The target is the C2 NT-type domain of YBL086C, an uncharacterized protein from Saccharomyces cerevisiae.

Target sequence: NHNSKAKRPKFLLDLQIKELVNIPQSSGYCYTKWRLKDGTGTSGHKVALDGEHQTTSTQSRGTTKHVHVQHHRAQWNYSLDKPILVKLHLDKNGRFLKKILVLDVFFEFADANSSLTSSSSPNGKVKKTTYANATALTATGNNSYSQKITGKLLLGTVDIDITEYVKEDETPTTNRFLLKHSKVNSIINVSLQLKL

Starting minibinder sequence: NELEEEIAEAAQGLFRFMKNVSNPEEIQGAFTLVLASFPESAPDATRALARAIKEGLREGLISEEQEEYLLANLRIVALQFLSEEVVDRAFREV

Predicted complex (target, then binder):
Amino acid sequence: NHNSKAKRPKFLLDLQIKELVNIPQSSGYCYTKWRLKDGTGTSGHKVALDGEHQTTSTQSRGTTKHVHVQHHRAQWNYSLDKPILVKLHLDKNGRFLKKILVLDVFFEFADANSSLTSSSSPNGKVKKTTYANATALTATGNNSYSQKITGKLLLGTVDIDITEYVKEDETPTTNRFLLKHSKVNSIINVSLQLKL
Amino acid sequence: NELEEEIAEAAQGLFRFMKNVSNPEEIQGAFTLVLASFPESAPDATRALARAIKEGLREGLISEEQEEYLLANLRIVALQFLSEEVVDRAFREV
């Protein structure tokens, strides 16, 4: 039949968020949040995918660790535990409708005089806060701050049409993306792979 | 509005960072981060940063010399994004 029988073919997405380079600071912390716009399309019926051993995920969003900026770079080396099962859609001409992976890249200012070593001693009742209402956030345990966080900023975003990576061979490709909605000329290095 | 609040929070967070930094490249890099992150609101970001610096002096967190130094560096960076007239206006409105 023609493309009106067009299934929503399923692909396995593997994603690595490697690093951000050319940051106009050499201090502070960075992290990236990612999400698939409009989800994976597979969350509603995933219960019967692999039975006992789940080798895929329907995760549609995530976040990297918060890492210290050094030498104008933030290195996350973030990767998925399991590839994500994603449904793509075809139009009547057999072309993929866009499927957007959104990356939001954040920067956190750190107090140069804060320390994890000894500077807390002057006032024993002072709670160790990184910013006014962030005490609960700094207690997450996922973030290895050596300095107090004084503020946060969205550096920029990247919208990636993952359908452009469908016809590449099985080897993942590393791609460099300039941050958008920002005049910060930082580049995020991302590895993408889509397999049937 | 939520954008104005986001800009004000960024300016305050940046000020808390910068009050303890004397290296002009680090100071200008930090101003660049904020102004470049709000490219369509650079005048508002400049004003929020100048206000945070002036409030820092008023609260005794920085000296008059530090204030002059920070404002001079802010002007240098702001002129990369905005005309001299717009920058002058932003500083006057603080």

Every structure and outcome here is a computer prediction, with nothing measured in a lab.

In round 1, binder R16 hydrogen-bonds to the backbone of target T150, and binder P39 rests against target H181, S182 and K183. Do R16→S and P39→S damage binding?

Result: They do; predicted binding suffers. The binder cannot be placed with confidence, leaving the cause unclear, and the starting sequence remains the working design.

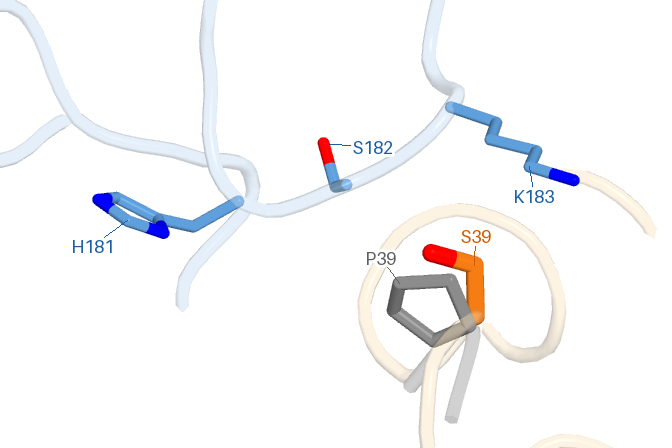
P39→S beside target H181, S182 and K183, with the old side chain gray, the new one orange and target residues blue. Each close-up shows one of several predicted models, with close polar atoms joined by dashes; the text counts only contacts that most of the models share.

Round 2 moves to the binder's second helix, where L33 touches target P24, Q25 and F107, and S37 hydrogen-bonds to target L154's backbone. Do L33→V and S37→Y help or harm?

Result: They harm predicted binding badly and are dropped. No reliable complex emerges, but valine may fall short of leucine's partners, or tyrosine may crowd the target's strand.

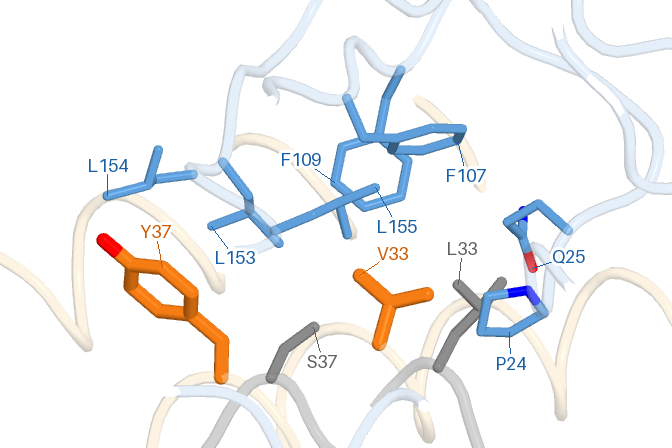
L33→V and S37→Y among target P24, Q25, F107, F109 and L153 to L155.

On the binder's first helix, L14 leans on target F109, while N20 hydrogen-bonds to target D111 and N113. Does round 3, L14→R with N20→V, favor or disfavor binding?

Result: It strongly disfavors predicted binding and is set aside. The pose is uncertain, though a charge may suit the greasy F109 poorly, and valine cannot make asparagine's side-chain hydrogen bonds.

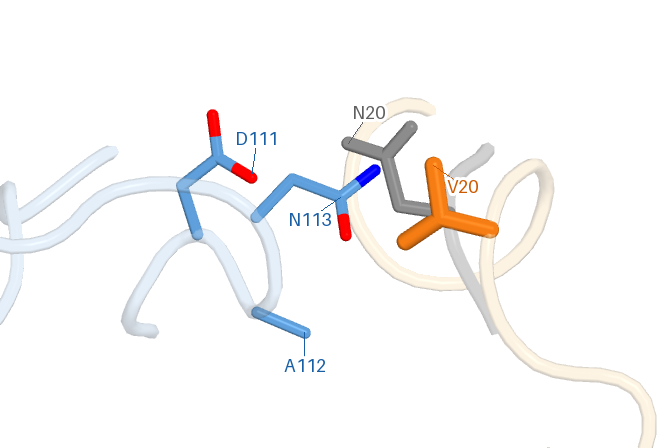
N20→V beside target D111, A112 and N113.

Round 4 changes binder R16, which bonds to target T150, and binder V21, a loop residue grazing target A112. After R16→N and V21→Q, how well does the design bind?

Result: Probably less well, the prediction says, so neither mutation stays. Binder N16 touches target T150 without the hydrogen bond, and binder Q21 finds no lasting partner. Binder F17 also leaves target F109, and these losses may outweigh new bonds to target Q25 and S27.

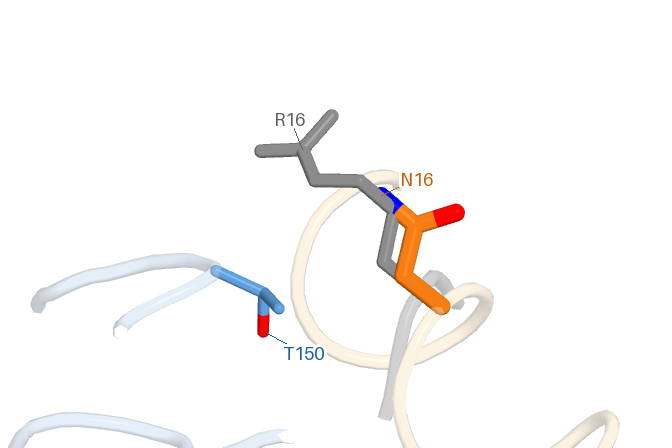
R16→N beside target T150.

Round 5 again replaces binder R16, the partner of target T150, along with second-helix A36, which sits against target K183 and V184 and bonds through its backbone to target S182 and K183. Is the binder improved by R16→G and A36→G?

Result: It appears so, by a large predicted margin, and this becomes the working design. Binder G36 keeps just the backbone bond to target K183, binder G16 only brushes target D111 and T150, and binder K19 gains a salt bridge to target D111. Shedding side chains may let the helices settle more comfortably, though neither mutation can be credited alone.

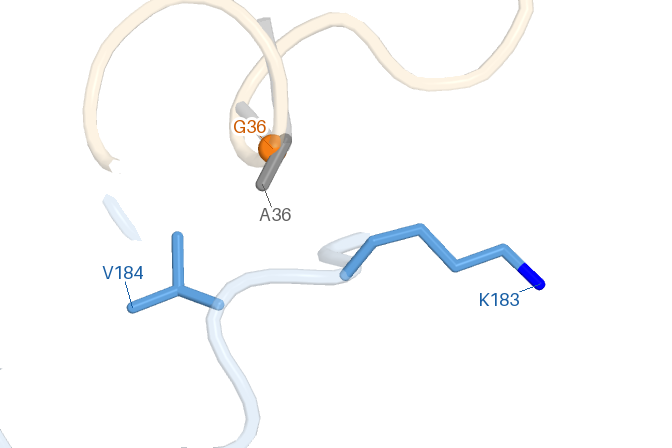
A36→G beside target K183 and V184.

Binder V21 still grazes target A112, while binder S37 touches target L153 and bonds to target L154's backbone. True or false for round 6: with V21→W and S37→L, the binder falls behind the working design?

Result: True; predicted binding is much weaker, and both are discarded. Without a trustworthy pose, crowding by the larger side chains is only a guess.

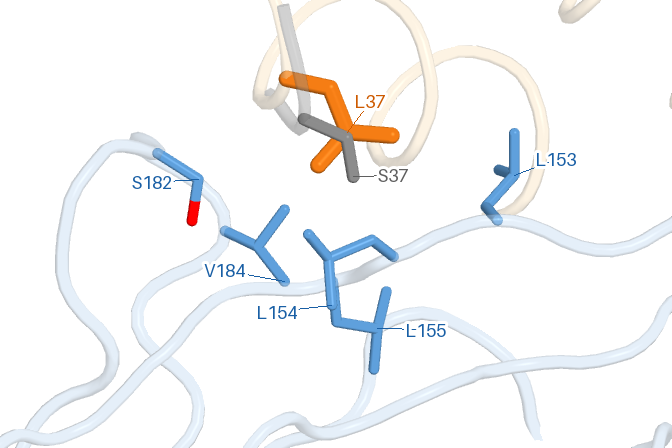
S37→L among target L153, L154, L155, S182 and V184.

In round 7, the backbones of binder A30 and G36 hydrogen-bond to target Q25 and K183, respectively. Do A30→Y and G36→Y damage binding?

Result: They do, severely in the prediction, and are not kept. The binder's position becomes uncertain, perhaps because aromatic rings cannot fit where its backbone comes so close to the target.

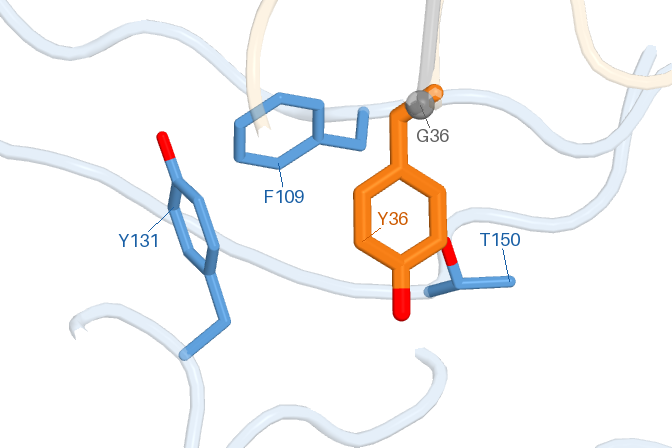
G36→Y, with the old binder laid onto the new pose and target F109, Y131 and T150 drawn.

Round 8 concerns first-helix G13, whose backbone bonds to target T150, and second-helix V34, which touches target F109. Do G13→N and V34→I help or harm the binder?

Result: They harm predicted binding, so the working design stands. Binder N13 adds hydrogen bonds to target Y131 and T150, but binder I34 only skims target F109 and L153. Binder F17 loses target F109, and binder K19 and N20 lose their bonds to target D111. The new contacts seem to cost more useful ones.

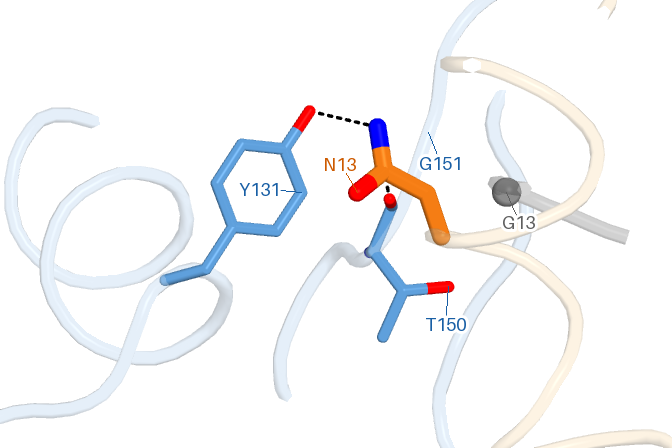
G13→N beside target Y131, T150 and G151.

Binder A30 bonds through its backbone to target Q25, and binder S37 meets target L153 and L154. Does round 9, A30→L with S37→D, favor or disfavor binding?

Result: It heavily disfavors binding in the prediction and is dropped. No dependable arrangement appears. Burying aspartate's charge among leucines could be costly, as could extra bulk at binder position 30.

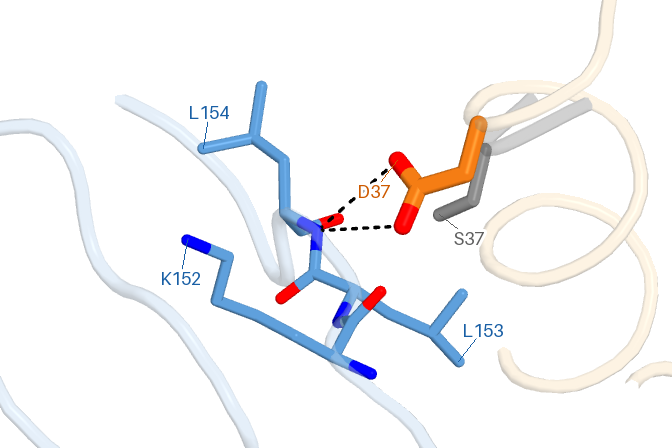
S37→D, with the old binder laid onto the new pose and target K152, L153 and L154 drawn.

Round 10 revisits binder L14, against target F109, and binder G36, backbone-bonded to target K183. After L14→M and G36→I, how well does the design bind?

Result: Far less well, by the prediction, and neither is retained. Binder M14 still reaches target F109, while binder I36 keeps the backbone bond and presses on target K183 and V184. However, binder T32, V34 and F38 lose target P24, F109 and L153, respectively, suggesting that the branched isoleucine may nudge the second helix out of place.

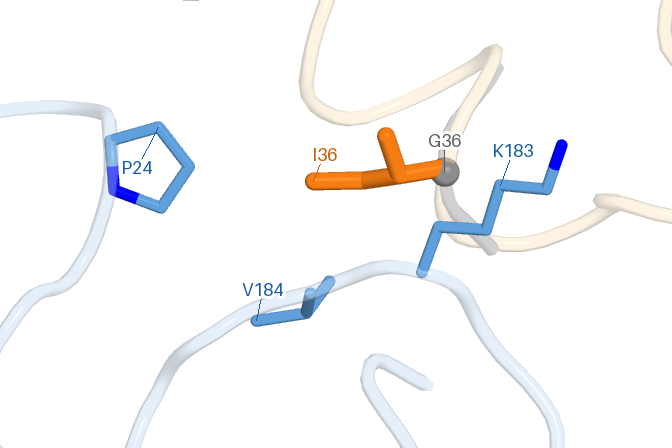
G36→I near target P24, K183 and V184.

In round 11, binder S37 touches target L153 and bonds to target L154, while the binder's loop residue P39 lies against target H181 and K183. Is the binder improved by S37→V and P39→S?

Result: It appears so, with a slight predicted gain, and both join the working design. Binder V37 trades the hydrogen bond for nonpolar contact with target L153 and L155, which may suit this leucine-rich strand. Binder S39 still touches target K183. P39→S also appeared in the unfavorable round 1, so its own contribution is unclear.

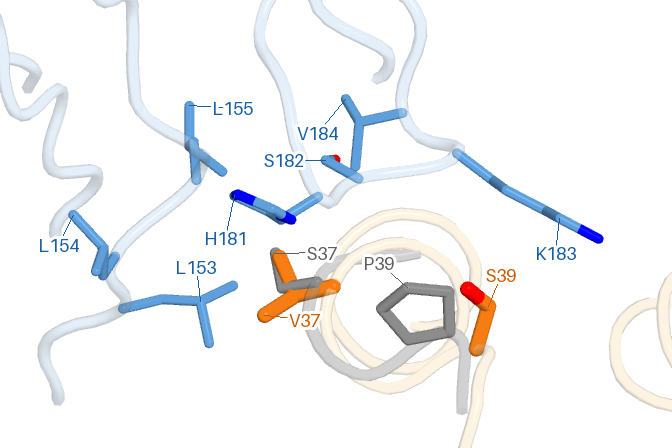
S37→V and P39→S beside target L153 to L155 and H181 to V184.

On the binder's first helix, G16 brushes target D111 and T150, and K19 pairs its charge with target D111. True or false for round 12: with G16→H and K19→N, the binder no longer matches the working design?

Result: True; it is predicted to bind less well, and the pair is left behind. Binder H16 rests on target T150, but the salt bridge disappears, and binder N20 loses its hydrogen bonds to target D111 and N113. Unraveling that polar cluster is a plausible cause.

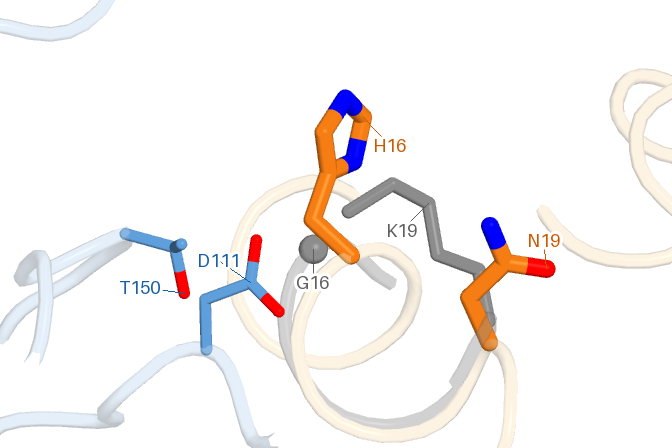
G16→H and K19→N beside target D111 and T150.

In round 13, binder V21 lightly touches target A112, and binder V37 nestles against target L153 and L155. Do V21→F and V37→W damage binding?

Result: They do; predicted binding falls sharply, and neither stays. There is no convincing pose to inspect, but an oversized tryptophan would fit the earlier results with tyrosine and leucine at binder position 37.

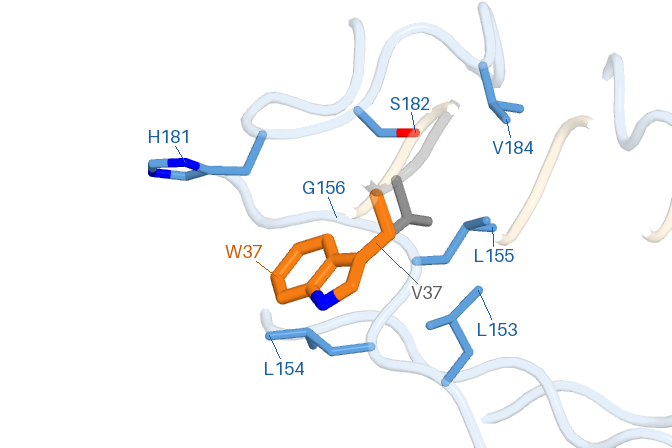
V37→W among target L153 to G156, H181, S182 and V184.

Round 14 alters binder L14, which contacts target F109, and binder V37, which contacts target L153 and L155. Do L14→A and V37→A help or harm?

Result: They help predicted binding and enter the working design. Binder A14 still touches target F109, and binder A37 keeps target L153. Binder A10 gains contact with that leucine as binder F38 loses it, and binder A30 gives up its bond to target Q25. Smaller side chains may allow a snugger fit, though their separate effects are unknown.

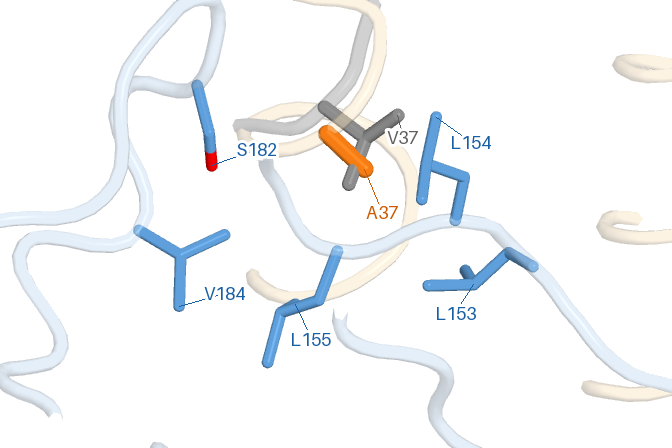
V37→A among target L153, L154, L155, S182 and V184.

The binder's first-helix E9 just reaches target G151 and K152, while binder G36 holds its backbone bond to target K183. Does round 15, E9→W with G36→Q, favor or disfavor binding?

Result: It disfavors predicted binding and is not adopted. Binder W9 spreads over target Y131, A132, G151 and K152, and binder Q36 keeps the backbone bond while touching target K183 and V184. Yet binder T32 and L33 lose target P24, and binder F17 loses target Q25, so the added bulk may shift the binder away from that loop.

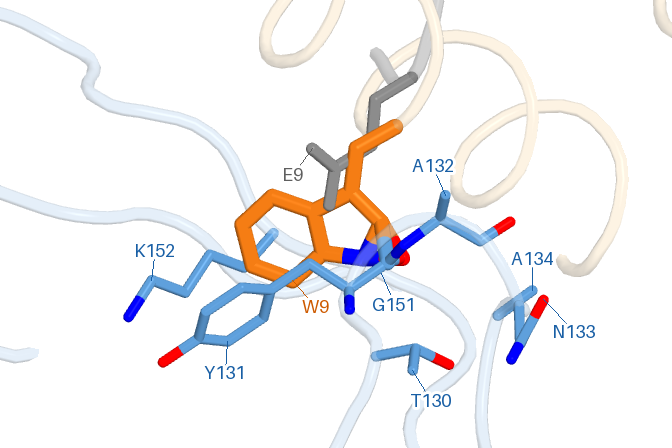
E9→W beside target T130 to A134, G151 and K152.

The best design in the series comes from round 14. It carries L14→A, R16→G, A36→G, S37→A and P39→S, and is predicted to bind far better than the start, with a confidently modeled interface.

Final sequence: NELEEEIAEAAQGAFGFMKNVSNPEEIQGAFTLVLGAFSESAPDATRALARAIKEGLREGLISEEQEEYLLANLRIVALQFLSEEVVDRAFREV

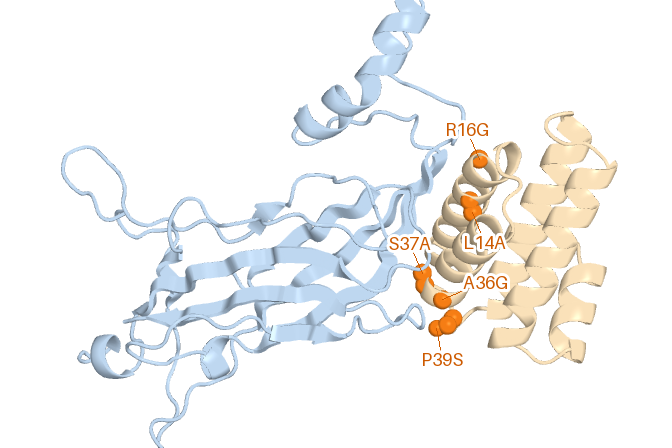
The whole final complex, with the target pale blue, the binder pale orange and side chains that differ from the start as orange spheres.

So what does this target want? The predictions favor a nonpolar center, with binder A14, F17, A30, L33 and V34 around target F109, binder A10 and A37 on target L153, and binder T32 and L33 on target P24. Around it, they favor a positive charge at binder position 19 for target D111, and a hydrogen-bonding side chain at binder position 20 for target D111 and N113. The backbones of binder G13, E26 and G36 bond to target T150, Q25 and K183, respectively.

Because mutations came in pairs, preferences at single positions are inferences. Still, the predictions lean toward small binder residues: glycine at 13 and 36, alanine at 14 and 30, and alanine or perhaps valine at 37. Glycine at 16 and serine at 39 appear compatible. The predictions disfavor bulk at 30, 36 or 37, charge at 14 or 37, and new contacts at the rim that come at the expense of those already holding the helices in place.